Interface mutations in a minibinder designed against a DUF3168 domain-containing protein

The target is a DUF3168 domain-containing protein, possibly represented here by a single domain. Its site spans short helical segments, strands and loops, with aromatic and aliphatic side chains alongside polar and charged ones.

Target sequence: MAVEDDIRRVAAPFVDDRVFPDEAPADTPLPYVTYQQIGGRPFTFLDGLPDKRNGRFQFNLWAETRDEASGLMRALADALELDAVLQATPLGELAGRSEPITKLRGAQQDFSIWFAR

Starting minibinder, 94 residues: SDYRYKVNGGEELTAAEFLAYLLEAQEEKEEAGEASAEDARAFFRALNRLIDALLRLEEGEDEEEAEELMKKRFAEMSEVAKEILGLELELIEQ

This is the structural model for those sequences.
Amino acid sequence: MAVEDDIRRVAAPFVDDRVFPDEAPADTPLPYVTYQQIGGRPFTFLDGLPDKRNGRFQFNLWAETRDEASGLMRALADALELDAVLQATPLGELAGRSEPITKLRGAQQDFSIWFAR
Amino acid sequence: SDYRYKVNGGEELTAAEFLAYLLEAQEEKEEAGEASAEDARAFFRALNRLIDALLRLEEGEDEEEAEELMKKRFAEMSEVAKEILGLELELIEQ
Repeated sequence: MAVEDDIRRVAAPFVDDRVFPDEAPADTPLPYVTYQQIGGRPFTFLDGLPDKRNGRFQFNLWAETRDEASGLMRALADALELDAVLQATPLGELAGRSEPITKLRGAQQDFSIWFAR
Repeated sequence: SDYRYKVNGGEELTAAEFLAYLLEAQEEKEEAGEASAEDARAFFRALNRLIDALLRLEEGEDEEEAEELMKKRFAEMSEVAKEILGLELELIEQ
């Protein structure tokens, strides 16, 4: 899918190519990032747009420390916003995450992203 | 409340028609080589934030807050559209 290729292209440098839709494989080394389009269906008022679609994507970046996760997420967000193909915009605030069982430290950020139909 | 949109005093548009108009106007500038990278980023930042606000309003949660946010994002989009595209935008509450 074209959007997945563009997301991988932009995100790969920050996480040593560990970019996955939805979930990462078991035992994936840190750091890595996952992304998923949020929402159950496309919004209807976008149906009349040209050969592009807009979606809200949630990114979760996991690292060994909170500082590393946040720093990598901020760098990724800057790169997404500067990318002329994705035309991305951060939505809301960057949020820290912790997984109590796995002890992973994460950073979460949502983006508005454009992609081909 | 329902909203409609005008561009340069034209016909009343639905949200979908309005967003398509803006995107096509920007695309035309880009195809003509008349849009700098900085201007394109400003346009899409404002457009994307307006789309997000419109989607929140359509979902109906916290209606008063969603309307306030949408009007704020529309004002931001209006300034960018005027500066970058030379378009005058109007928000019409039904």

All structures and effects on binding are computed rather than measured, with each outcome reflecting how a structure prediction model judges the interface. Each variant is made from, and compared with, the best design so far, called the incumbent. Target residues are labelled as such, and all others belong to the binder. At the start, the binder's first two helices cover target F43, F45, L46, L49 and W114, while the second also makes polar contacts with target T44, R56, Q87 and T89.

Variant 1 combines L19F and N48Q. L19, in the first helix, rests on target F45 and L46. N48, in the second, hydrogen bonds to target T89, W114 and the backbone of Q87. The modelled interface deteriorates sharply, and the binder cannot be placed reliably. Glutamine's extra methylene may misalign the amide, or phenylalanine may crowd its neighbours.

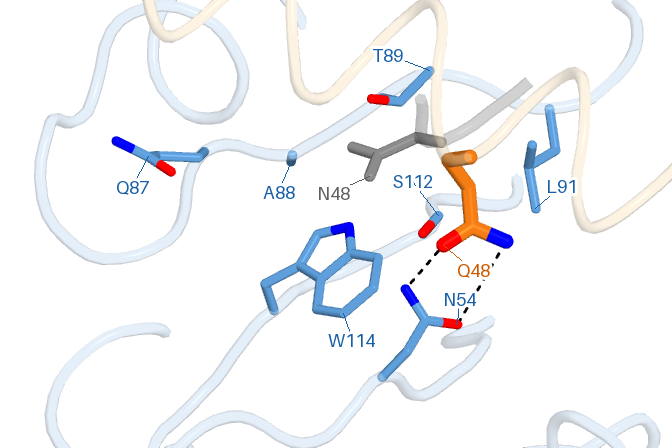
N48Q near target Q87, T89 and W114, with the old side chain in gray, the new one in orange and target residues in blue. Dashes in these pictures mark polar contacts in a single prediction; the description keeps to bonds found in a majority of the models.

Variant 2 changes the same hydrogen-bonding asparagine through N48T and adds L55Y, replacing a second-helix leucine that touches target F43 and F45. Again the modelled interface deteriorates severely, leaving no trustworthy arrangement. Both replacements suggest that asparagine's reach matters, although neither is tested alone.

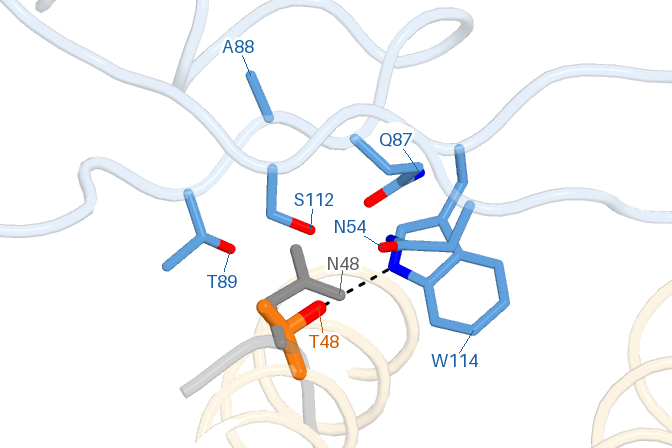
N48T with target Q87, T89, S112 and W114.

In variant 3, A20I alters a first-helix alanine that grazes target L49, and L47F a second-helix leucine lying against target W114. The modelled interface deteriorates. I20 now packs against target L49, F47 still meets target W114, and R45 gains a salt bridge to target E81, while A15 leaves target F45. These contacts do not readily explain the decline.

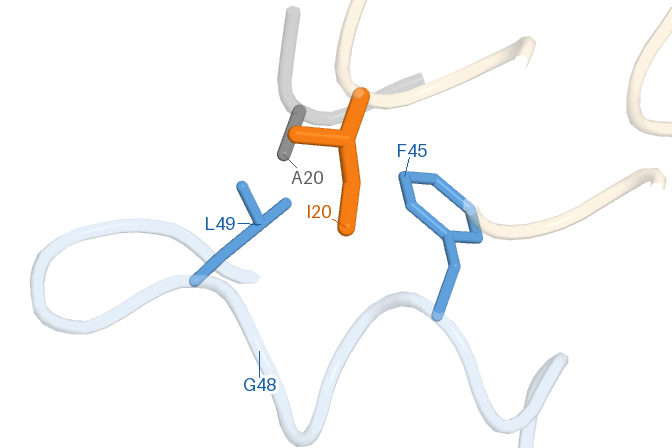
A20I beside target F45, G48 and L49.

Variant 4 pairs L23Q with L55Y. L23, in the first helix, contacts target L49 and W114, and L55 contacts target F43 and F45. The result is a poorer modelled interface. Y55 keeps both partners and adds target L46 and a hydrogen bond to the target N54 backbone, but Q23 only brushes target K52. Lost hydrophobic packing at position 23 is the likelier cause.

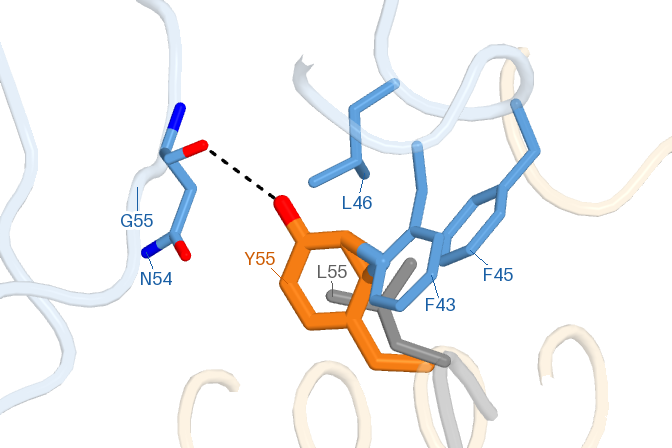
L55Y among target F43, F45, L46 and N54.

Variant 5 carries L19E, A40F, L47E and E58A. L19 covers target F45 and L46. Along the second helix, A40 grazes target Q87, L47 meets target W114, and E58 hydrogen bonds to target T44. The modelled interface deteriorates greatly, with no dependable placement. Burying two carboxylates against hydrophobic residues is probably costly, and alanine cannot supply a side-chain hydrogen bond.

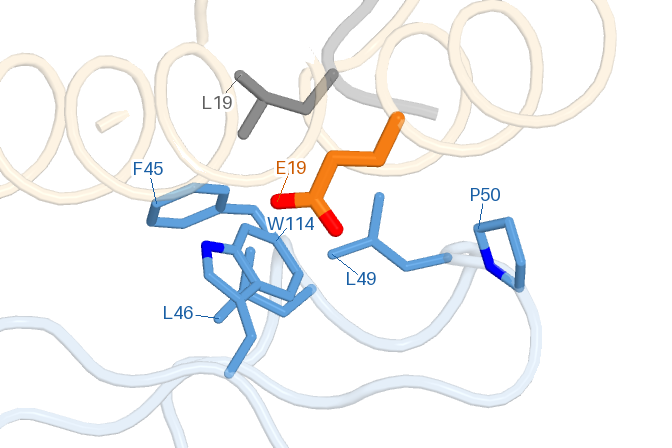
L19E laid onto the incumbent's pose, near target F45, L46 and W114.

Variant 6 introduces A16S, where the first helix touches target F45, and L55W, at the leucine facing target F43 and F45. The modelled interface improves, and this becomes the incumbent. S16 adds a hydrogen bond to the target F45 backbone, while W55 retains both phenylalanines and reaches target R56. Elsewhere, R45 pairs with target E81 and A15 loses its contact. The hydroxyl, the broader ring or both could be responsible.

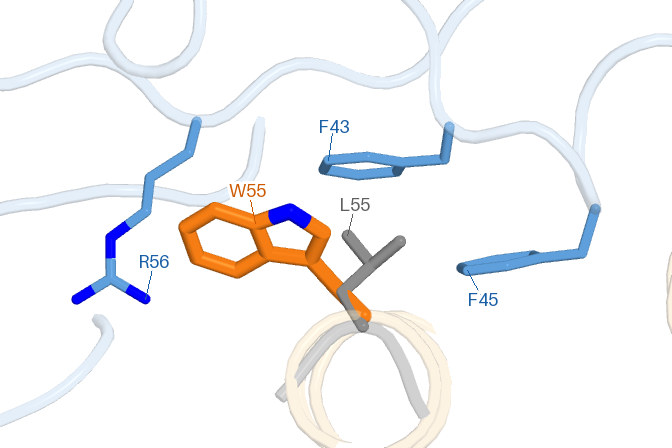
L55W with target F43, F45 and R56.

Variant 7 comprises F44Y, R45K, I51A and S78N. In the second helix, F44 lies on target Q87 and W114, R45 pairs with target E81, and I51 contacts target F45 and W114. S78, in the third helix, has no steady partner. A large deterioration of the modelled interface follows, and the binder's position becomes uncertain. Shortening I51 may leave a gap between the target's aromatic rings, though the other mutations could contribute.

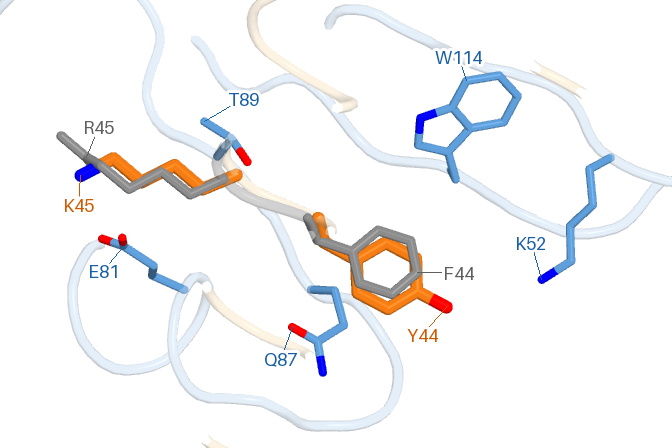
F44Y and R45K near target E81, Q87 and W114.

Variant 8 applies S16A, at the serine bonded to the target F45 backbone, and L23Q, at the leucine on target L49 and W114. Here the modelled interface deteriorates. A16 still touches target F45 and hydrogen bonds to it through its own backbone, whereas Q23 keeps only target W114. As in variant 4, glutamine seems a poor substitute for leucine's nonpolar surface.

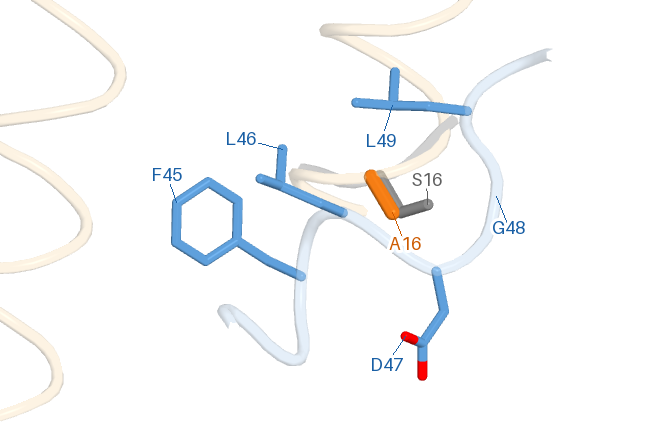
S16A beside target F45, L46 and G48.

Variant 9 brings together I51A, W55N, R56E and G86I. I51 touches target F45 and W114, and W55 touches target F43, F45 and R56. Binder R56 sits near the like charge of target R56, and loop residue G86 makes no lasting contact. The modelled interface worsens. A51 now meets only target F43, and N55 and E56 merely skim the surface, although L23 gains target K52. Lost packing probably outweighs any relief of charge repulsion.

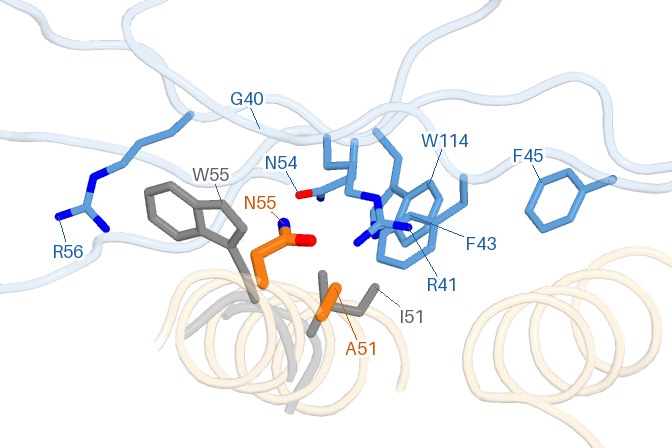
W55N and I51A with target F43, F45, R56 and W114.

In variant 10, F44W replaces the ring on target Q87 and W114, and L54Q replaces a second-helix leucine on target F45. The modelled interface deteriorates with this pair. W44 keeps the same partners and E27 gains a salt bridge to target K52, but Q54 has no stable contact. Partly uncovering target F45 is a plausible cause.

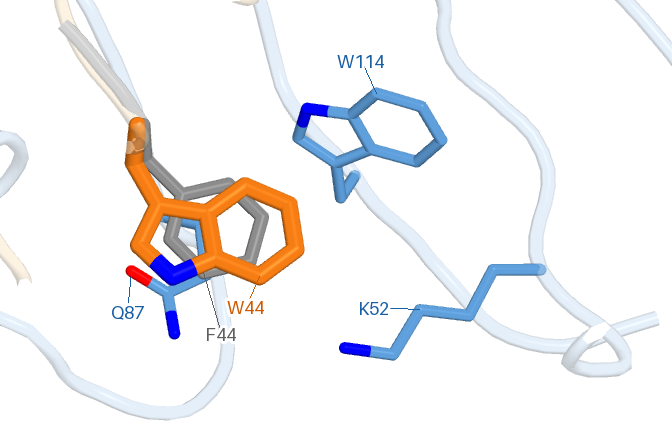
F44W near target K52, Q87 and W114.

Variant 11 combines D52E and W55K. D52, in the second helix, forms a salt bridge with target R56 and touches target L91, while W55 spans target F43, F45 and R56. The modelled interface improves, and both mutations are carried forward. E52 preserves aspartate's contacts, and K55 lies against both phenylalanines, presumably through its methylenes. S16 gains target G48, R41 gains target E81, and the F44 backbone hydrogen bonds to target T89, although R45 loses its salt bridge. The two flexible side chains may let the helices settle more favorably.

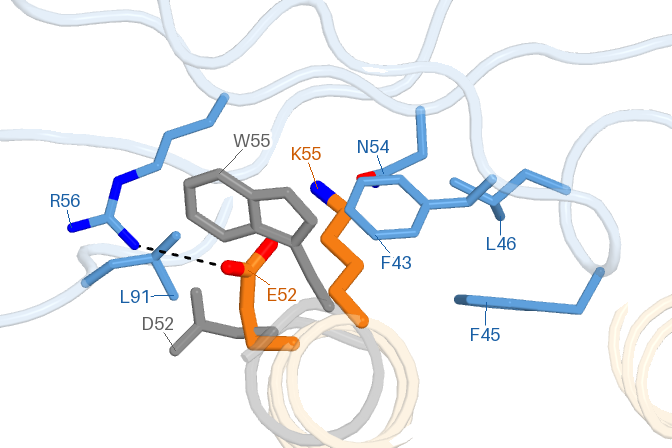
W55K and D52E with target F43, F45, R56 and L91.

Variant 12 makes L23E, at the contact with target L49 and W114, and E52D, at the salt bridge to target R56. The modelled interface deteriorates drastically, and no convincing complex emerges. Since earlier incumbents accommodate D52, suspicion falls on the charge introduced at position 23.

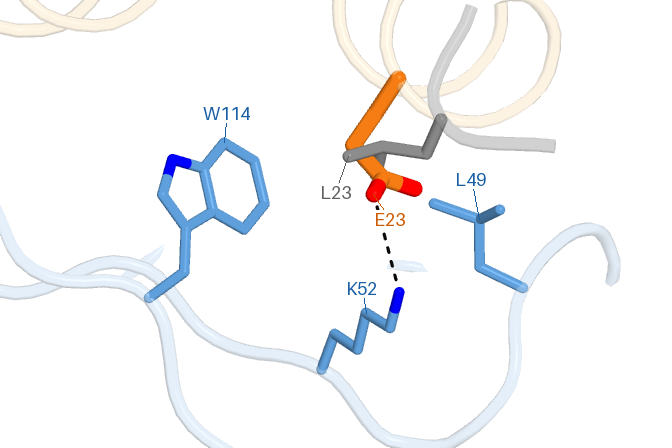
L23E beside target L49, K52 and W114.

Variant 13 joins I51A to G60D. I51 contacts target F45, L46 and W114, whereas G60 lies in a loop without a steady partner. The modelled interface becomes far poorer. The binder shifts, A51 touches only target F43, S16 loses its hydrogen bond, and L23 leaves target L49. New contacts from L19 and L47 do not compensate, suggesting that bulk at position 51 helps seat the binder.

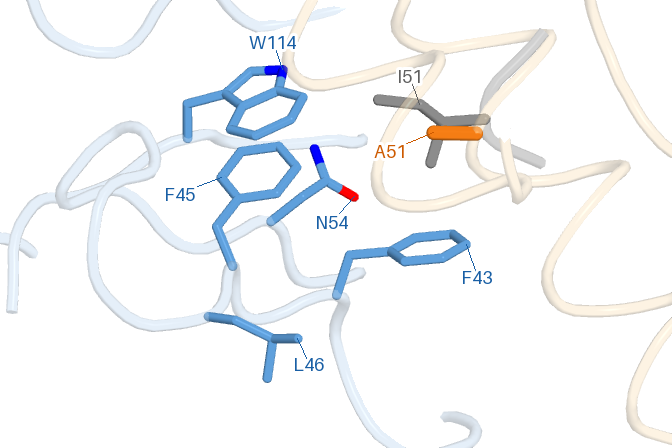
I51A among target F43, F45, L46 and W114.

Variant 14 carries F44N and R49Y, both in the second helix. F44 rests on target Q87 and W114 with its backbone bonded to target T89, which R49 scarcely reaches. An improvement in the modelled interface makes this the incumbent. N44 hydrogen bonds to target Q87, Y49 packs against target T89 and L91, and R45 regains target E81. An amide may suit the polar surroundings of position 44, while tyrosine offers the target loop a flat surface.

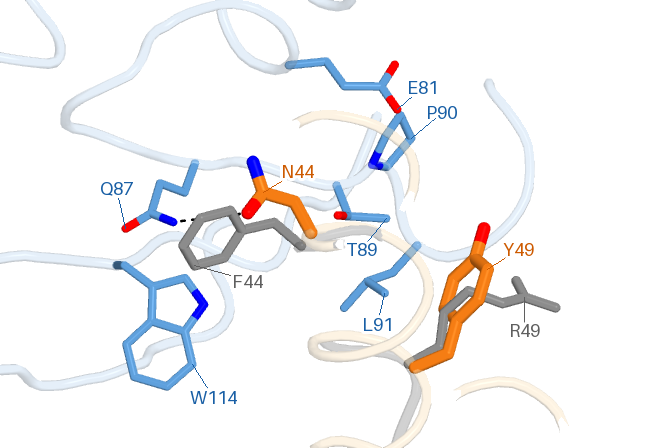
F44N and R49Y with target Q87, T89, L91 and W114.

Variant 15 contains L19D, L23E, Q26A and N44F. L19 covers target F45, L23 covers target L49 and W114, and N44 bonds to target Q87. Q26, in the first helix, has no persistent contact. The modelled interface deteriorates steeply, without a credible placement. Phenylalanine at position 44 is tolerated earlier, so the two acids facing hydrophobic residues are the more probable cause.

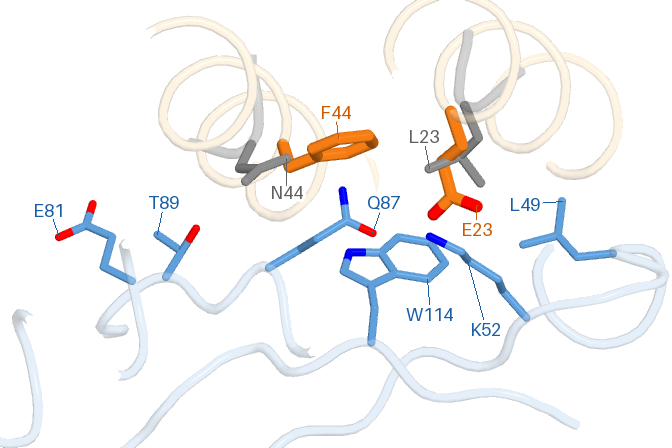
N44F and L23E laid onto the incumbent's pose, near target L49, Q87 and W114.

Variant 16 introduces R4F, I51V, R56E and E59I. I51 contacts target F45, L46 and W114, and E59, further along the second helix, touches target R41 and F43. Neither R4, in the first strand, nor binder R56 has a steady partner. The modelled interface improves, and all four are retained. V51 keeps target F45 and W114, I59 rests on target F43, and F4 and E56 remain unengaged. E30 takes over from N44 in bonding to target Q87, and binder R41 loses a salt bridge to target D78. Valine apparently preserves packing that alanine cannot, and isoleucine may suit an aromatic neighbour better than glutamate, but no mutation is isolated.

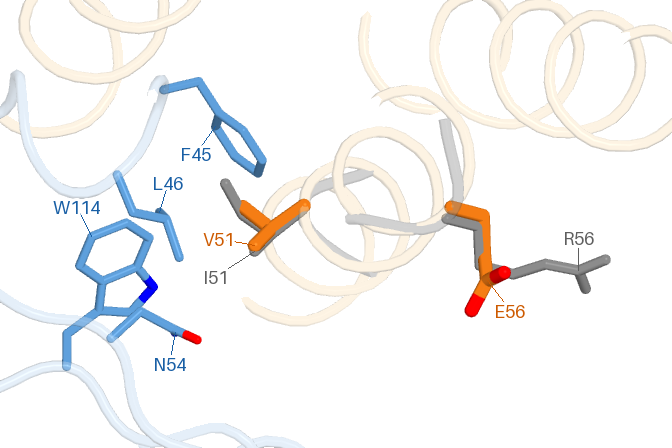
I51V and R56E with target F45, L46, N54 and W114.

Variant 16 is the best design overall, with a confidently predicted interface that is far better than the starting one. It carries R4F, A16S, F44N, R49Y, I51V, D52E, L55K, R56E and E59I.

Final sequence: SDYFYKVNGGEELTASEFLAYLLEAQEEKEEAGEASAEDARAFNRALNYLVEALKELEIGEDEEEAEELMKKRFAEMSEVAKEILGLELELIEQ

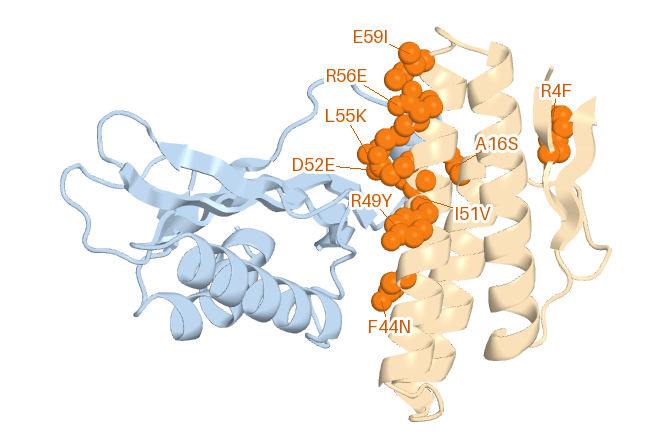
The final complex, with the target in pale blue, the binder in pale orange and side chains that differ from the start as orange spheres.

The predictions favor a binder that covers target F43, F45 and W114 with nonpolar surface, using leucines at positions 19, 23, 47 and 54, valine or isoleucine at 51, and isoleucine at 59. Position 55 accepts varied side chains that reach both target phenylalanines, including lysine. Around this patch, they favor serine at 16 for the target F45 backbone, asparagine at 48 for target T89 and W114, and tyrosine at 49 for target T89 and L91. Glutamates at 52 and 58 meet target R56 and T44, respectively, and arginines at 41 and 45 pair with target E81. The predictions disfavor acids at 19 or 23, glutamine at 23 or 54, alanine at 51, and glutamine or threonine at 48. Because every variant changes several residues, these preferences are inferences, firmest where they recur, at positions 23 and 51.